Binder replacements against a Bacteroidota ABC transporter ATPase

The target is an ABC transporter ATPase from Bacteroidota, possibly just one domain of it.

Target sequence: MALRAQEPPTPRTPEPTNMTTLSPSSRVWIYASNKPFTEADVPAIRMQIKEFAQQWVSHNRQLRADADVLHNRFVVLMVDESQADASGCSIDKSVAFLKGLQAEYGVDLFNRMIFSYQDAAGQVYSVDRDTFARLYATEQINDDTLVFDPLVATKQDLDQAFVKKLSQSWHKRMI

Starting binder, a 79-residue minibinder: MSFSSSDELREIFMEIFEALLKILRSIAKELEEQKDDDDEEIEELIDFIDDMIKMLQLLKEQVEIDFALERERRRHHHQ

Predicted structure:
């Protein structure tokens, strides 16, 4: 049996310990890596992205932000706008930062067509669409397979809908 | 394409994406309000529209990222 992911795989990590204080309406951006970060790298990556999140909102003291690495492959940025408008948190700044992260760790964070799923043993995989379709056609995954939706846009949806059955996800329409 | 033209093109794409998303969300909301508990055909249509919304969001986000990467590349070359 393969080892489980370093973070609880799901479905209901009730609290990522460093993100529980943000409003449910907080905006989220999720960037899926084409390959997992090594377990040894994750703590440093987590610190780097949390530091960036603070700098990203530093123009307004009423803004709150956080960031995390989930399943050794998802970079999550969050900004709580419940007290102030985050219009100063530009995508250009986050893209410039993420390009630096890509270069340092040798990954691609900007391919939105990475399909991520969990096998029966709880191991998380990320593959391209053609591979995902082949896995489905050969019954290595099925309608009950859990998939990860990086298009969730709020903290509430991250907490409640990031992981869902393939049959209930837009991923099914693409295979 | 000039810097000005690229910025205009991005705005046009984002306005189109936002308009399409607003329309799809309005249709889904209207269908939810008209749905009976056991109306399987309307529920399937709502699910289809919800999936279309997600796929349009995927495309919108990819386009937005692509423009941001292009802007970063231009700043690097301009300097």
């Amino acid at each position: 049996m393969a080892l489980r992911a370093q973070e609880p795989p799901t479905p209901r990590t009730p609290e990522p310990t460093n993100m529980t204080t943000l409003s449910p309406s907080s905006r989220v951006w999720i960037y899926a890596s084409n390959k997992p970060f090594t377990e040894a790298d994750v703590p440093a990556i987590r610190m780097q992205i949390k530091e960036f999140a603070q700098q990203w909102v530093s123009h307004n003291r009423q803004l709150r932000a956080d960031a995390d690495v989930l399943h050794n492959r998802f970079v999550v940025l969050m900004v709580d706008e419940s007290q102030a408008d985050a219009s100063g948190c530009s995508i250009d700044k986050s893209v410039a930062f993420l390009k630096g992260l890509q270069a340092e760790y040798g990954v691609d964070l900007f391919n939105r067509m990475i399909f991520s799923y969990q096998d029966a043993a709880g191991q998380v995989y990320s593959v391209d669409r053609d591979t995902f379709a082949r896995l489905y056609a050969t019954e290595q995954i099925n309608d009950d397979t859990l998939v990860f939706d990086p298009l969730v846009a709020t903290k509430q949806d991250l907490d409640q809908a990031f992981v869902k059955k393939l049959s209930q996800s837009w991923h099914k329409r693409m295979i | 394409m000039s810097f000005s033209s690229s910025d205009e093109l991005r705005e046009i794409f984002m306005e189109i994406f936002e308009a399409l998303l607003k329309i799809l969300r309005s249709i889904a909301k209207e269908l939810e309000e008209q749905k009976d508990d056991d109306d399987e055909e309307i529920e399937e249509l709502i699910d289809f529209i919800d999936d279309m919304i997600k796929m349009l969001q995927l495309l919108k986000e990819q386009v937005e990222i692509d423009f941001a990467l292009e802007r970063e590349r231009r700043r690097h070359h301009h300097q």

The target's site includes a helical stretch from I91 to K99, loops carrying F110 to M113 and L151, and a helix carrying W170, K172, R173 and M174. All structures and outcomes here are model predictions, untested by experiment.

Each candidate is compared with the template, the best design so far, initially the starting binder. Every replacement lies in the binder's second helix, and the residues it contacts belong to the target.

1. Binder Q62 hydrogen-bonds to the target backbone at F110 and R112, and A68 rests against I91 and V95. Is predicted binding lower or higher after Q62->R/A68->Q? Far lower. The model cannot place this binder reliably. Arginine may be repelled by R112, or glutamine may crowd the target helix, but the two effects cannot be separated.

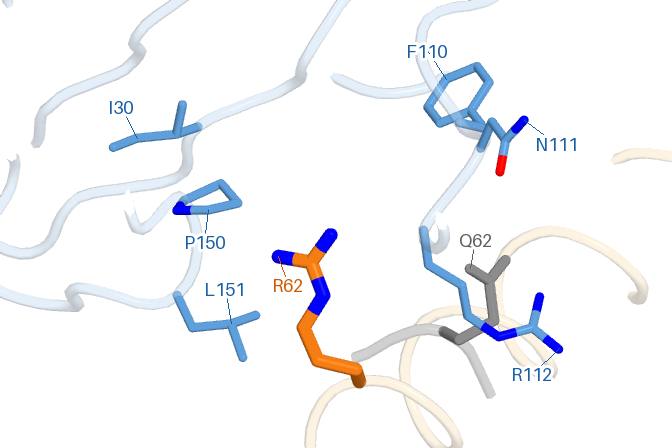
Q62->R near target F110, N111 and R112, with the old side chain gray, the new one orange and target residues blue. Only one of the repeated predictions is pictured each time, with dashes for its possible hydrogen bonds; the text counts only contacts that most of the models share.

2. Binder F48 lies against target R173. Claim: F48->L gives a better binder than the template. Agree or disagree? Agree, it is predicted to bind better. Leucine only grazes R173, so the contacts do not explain the gain. This candidate becomes the template.

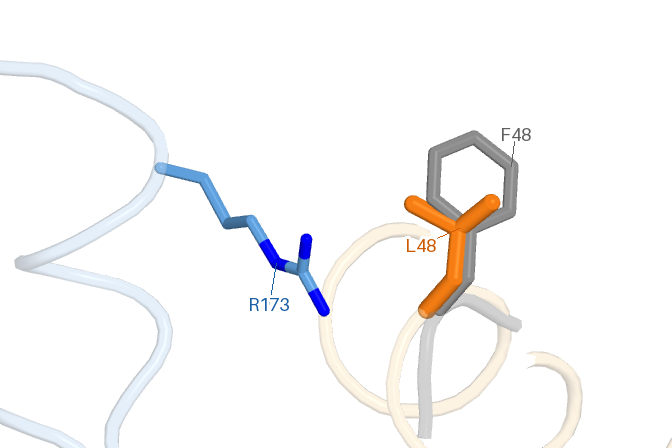
F48->L beside target R173.

3. In this template, binder A68 touches target V95. Does A68->S reduce how well the binder holds on? Yes, the modelled hold is reduced. Serine keeps V95 and hydrogen-bonds to D92, while binder E72 loses A96. An exposed hydrogen bond may gain little over bonding to water, and serine favors a helix less than alanine does. The template stays.

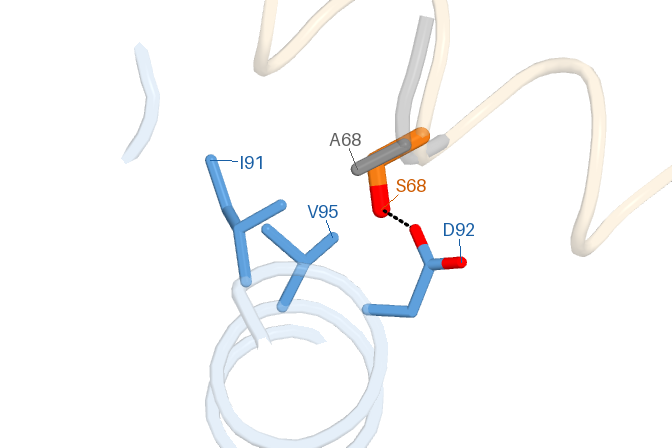
A68->S with target I91, D92 and V95.

4. Binder L48 skims target R173, while L58 nestles among R112, M113, L151 and W170. Which direction does predicted affinity move with L48->F/L58->M? Downward. F48 regains R173, but M58 misses W170. Methionine may fit less well, although this candidate also undoes the earlier favorable replacement, so neither can be blamed alone.

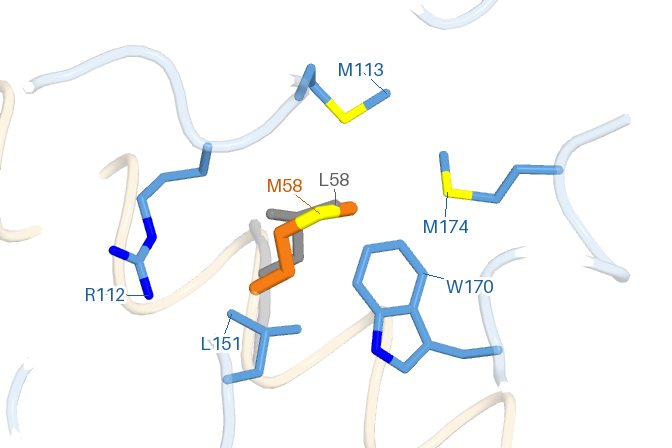
L58->M among target R112, M113, L151 and W170.

5. Binder K54 forms a salt bridge with target D149 and touches L151 and W170, but sits near the like-charged K164. Binder M55 touches R173 and M174. Is K54->A/M55->I a gain-of-affinity change? Yes, predicted affinity improves, and both replacements enter the template. A54 retains only W170, while I55 adds W170 to methionine's partners. New salt bridges link binder D47 to K172 and R173, and binder D51 to K172. Relief of repulsion and closer packing around the tryptophan may together outweigh the lost bridge.

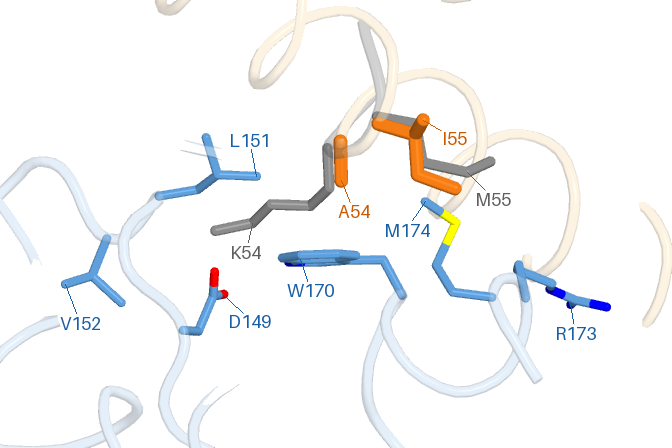
K54->A/M55->I near target D149, L151, W170, R173 and M174.

6. Binder D50 has no lasting target contact, and A68 touches I91 and V95. Is predicted binding lower or higher after D50->R/A68->S? Lower. R50 finds no steady partner, and S68 trades I91 for a hydrogen bond to D92. Binder E72 gains a salt bridge with K99, but D47 loses its bridges and Q57 loses L151. Added positive charge may be unwelcome near K172 and R173, though serine could also contribute.

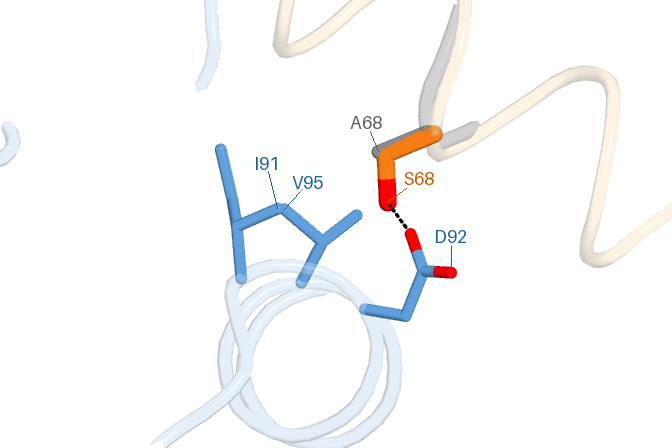
A68->S beside target I91, D92 and V95.

7. Binder I65 sits against target Y31, F110 and R112. Claim: I65->Q gives a better binder. Agree or disagree? Disagree; it is predicted to bind far worse. No dependable placement emerges. The likely reason is that a polar amide cannot stand in for a branched hydrocarbon against this partly aromatic surface.

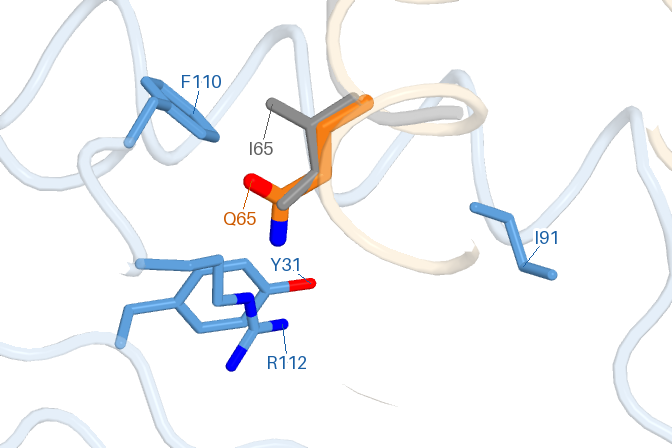
I65->Q with target Y31, F110 and R112.

8. Binder L48 grazes target R173, L59 has no steady partner, and E61 forms a salt bridge with R112. Does L48->F/L59->Y/E61->Q weaken the hold? No, the predicted hold becomes firmer, and all three replacements are carried forward. F48 leans on R173, Y59 reaches M113, and Q61 both hydrogen-bonds to R112 and lies against it. Binder M52 also gains R173 and L69 gains K99, while Q57 slips from L151. Broader packing plausibly helps, but no single replacement can take the credit.

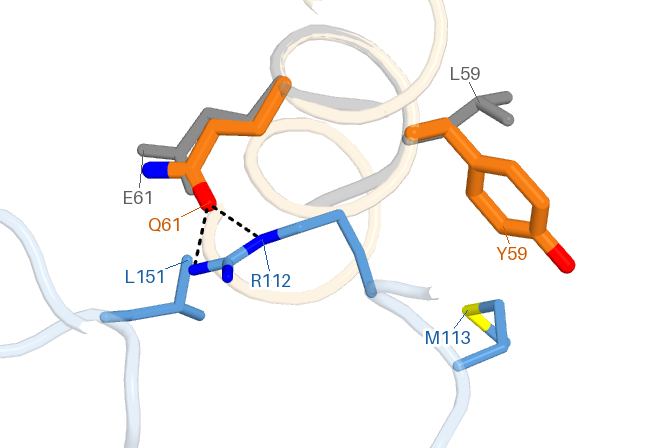
L59->Y/E61->Q near target R112, M113 and L151.

9. Binder M52 touches target R173, Q57 brushes L151, and L69 lies against V95, K99 and F110. Which direction does computed affinity move with M52->F/Q57->R/L69->K? Downward. R57 hydrogen-bonds to the L151 backbone, but F52 has no steady contact and K69 loses K99. Binder D47 loses its salt bridges, and D51 its bridge to K172. These losses, perhaps with repulsion between the lysines, seem to outweigh the new bond.

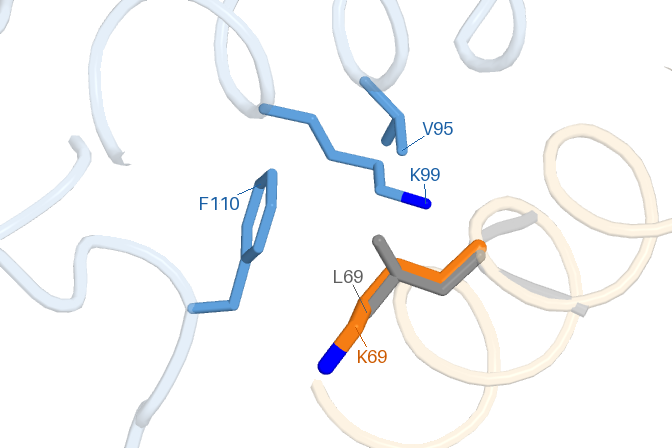
L69->K with target V95, K99 and F110.

10. Binder Y59 touches target M113, Q62 bonds to the backbone at F110 and R112, and E72 rests on A96 and K99. Is Y59->V/Q62->D/E72->W a gain-of-affinity change? No, it greatly reduces predicted affinity. V59 loses M113, W72 adds V95, and D62 swaps the backbone bonds for a salt bridge with R112. Binder D47 and F48 lose their contacts too. Aspartate cannot donate hydrogen bonds as glutamine does, which may matter, but it is not tested alone.

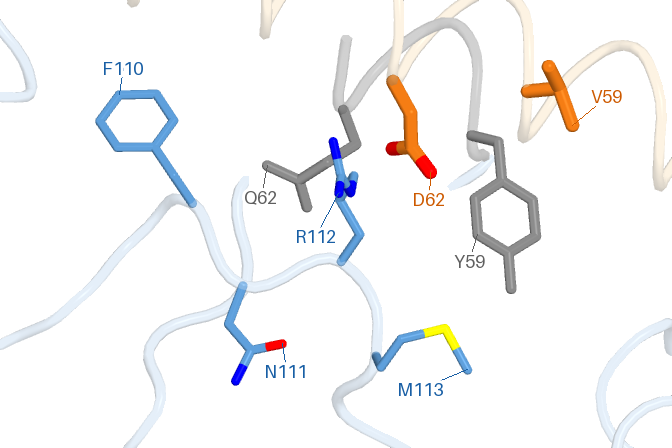
Y59->V/Q62->D near target F110, R112 and M113.

11. Binder A54 touches target W170. Is predicted binding lower or higher after A54->F? Lower. Phenylalanine keeps W170 and adds L151, so the contacts alone do not explain the decline. The ring may be too bulky to sit comfortably here.

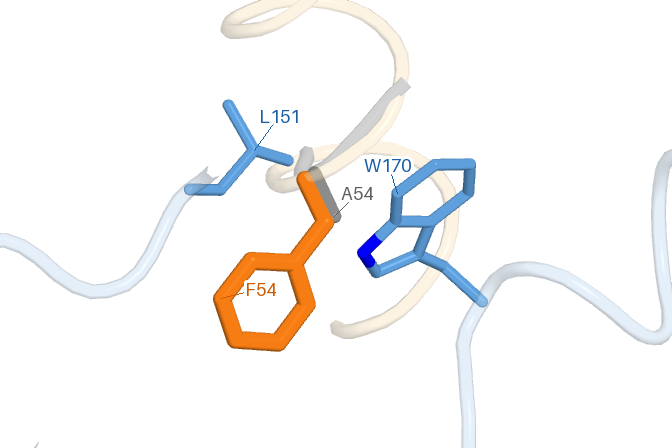
A54->F beside target L151 and W170.

12. Binder Y59 touches target M113, A68 touches I91 and V95, and E72 touches A96 and K99. Claim: Y59->H/A68->L/E72->L gives a better binder. Agree or disagree? Disagree; predicted binding is about equal, and the template stays. H59 keeps M113, L68 retains only V95, and L72 trades K99 for V95. Binder E64 loses I91, and R71 no longer rests against D92. The leucines appear to redistribute packing rather than improve it.

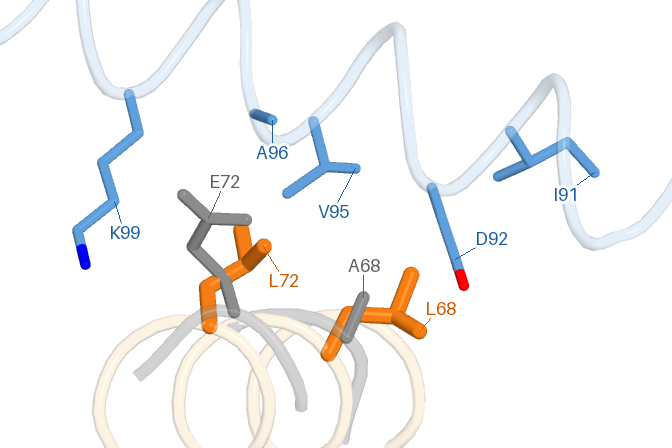
A68->L/E72->L along target I91, D92, V95, A96 and K99.

13. Binder L58 contacts target R112, M113, L151 and W170, E64 contacts I91, and I65 contacts F110 and R112. Does L58->I/E64->D/I65->N reduce the hold? Yes, the modelled hold is greatly reduced. I58 misses M113, D64 loses I91, and N65 loses R112 while hydrogen-bonding to the F110 backbone. The salt bridges of binder D47 vanish, as does the one from D51 to K172. A polar residue at 65 is a likely contributor, given the glutamine result, though the other replacements also shed contacts.

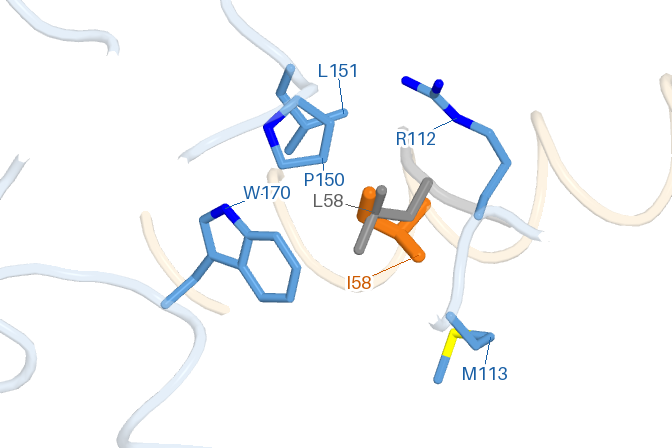
L58->I among target R112, M113, L151 and W170.

14. Binder A68 touches target I91 and V95. Which direction does predicted affinity move with A68->S on the present template? Nowhere; it stays about the same, and alanine is retained. Serine again hydrogen-bonds to D92 and keeps V95 without I91. This time binder R75 gains a salt bridge with D92, which may offset the cost seen earlier. Serine's effect seems to depend on its surroundings.

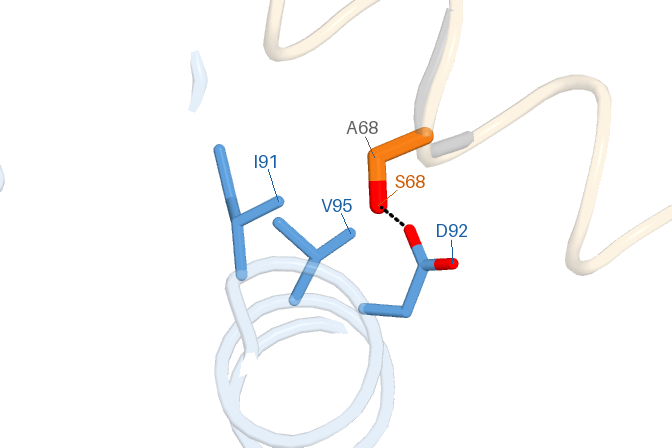
A68->S near target I91, D92 and V95.

15. Binder F48 lies against target R173, A54 against W170, and L58 against R112, M113, L151 and W170. Is F48->K/A54->R/L58->Y a gain-of-affinity change? No, predicted affinity falls sharply. The binder shifts position, leaving K48 without a steady partner, R54 skimming L151 and D157, and Y58 against P150 and L151. Binder Q61 now reaches V28 and W29 and Y59 bonds to W170, but D47 loses its salt bridges. Extra bulk and positive charge may both disfavor the original placement.

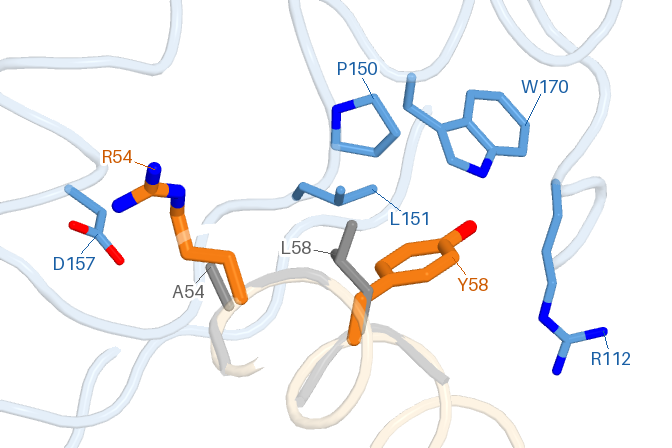
A54->R/L58->Y near target R112, P150, L151, D157 and W170, with the old binder overlaid on the new pose.

16. Binder L58 sits among target R112, M113, L151 and W170. Is predicted binding lower or higher after L58->E? Far lower. The binder shifts, and E58 ends up against L151 and V152, near the like-charged D149 and D157. Binder D47 and F48 lose their contacts. Burying a carboxylate in leucine's largely nonpolar niche is probably too costly, even with R112 nearby.

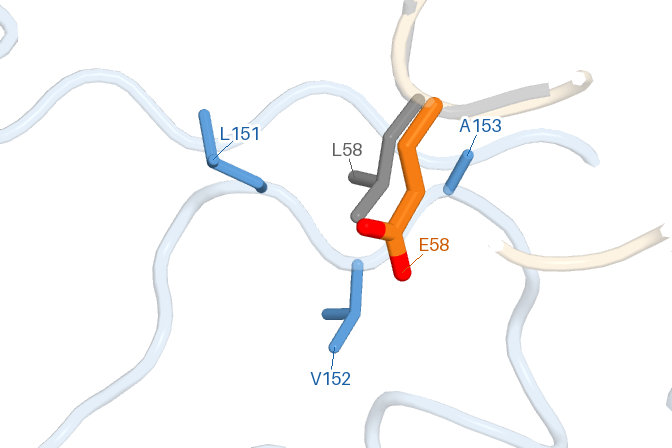
L58->E near target L151, V152 and A153, with the old binder overlaid on the new pose.

The best design is candidate 8, predicted to bind far better than the start, with a confidently modelled interface. It carries K54->A/M55->I/L59->Y/E61->Q, with position 48 back at phenylalanine.

Final sequence: MSFSSSDELREIFMEIFEALLKILRSIAKELEEQKDDDDEEIEELIDFIDDMIAILQLYKQQVEIDFALERERRRHHHQ

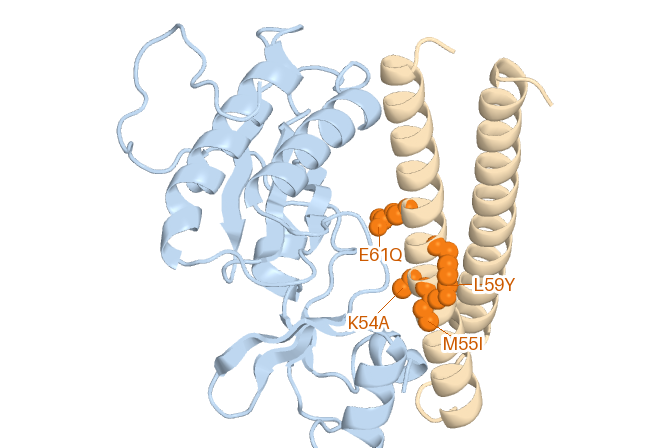
The final complex, with the target pale blue, the binder pale orange and side chains that differ from the start as orange spheres.

The predictions favor a binder helix anchored by leucine at 58, against target M113, L151 and W170, and isoleucine at 65, against F110 and R112. Between them, they favor glutamine at 62 bonding to the target backbone, although its replacements never come alone. Alanine at 54 with isoleucine at 55 suits W170, and tyrosine at 59 with glutamine at 61 suits M113 and R112, each supported as part of a group.

At one end, the favored design sets binder D47 and D51 against target K172 and R173, with a hydrophobic residue at 48. At the other, it keeps L69 against V95 and F110, while 68 and 72 tolerate some variation without gain. The predictions argue against charge at 58, polar side chains at 65 and bulk at 54. Every candidate adding positive charge also fares worse, though always with several replacements at once, and a new hydrogen bond or salt bridge is no guarantee of better predicted binding.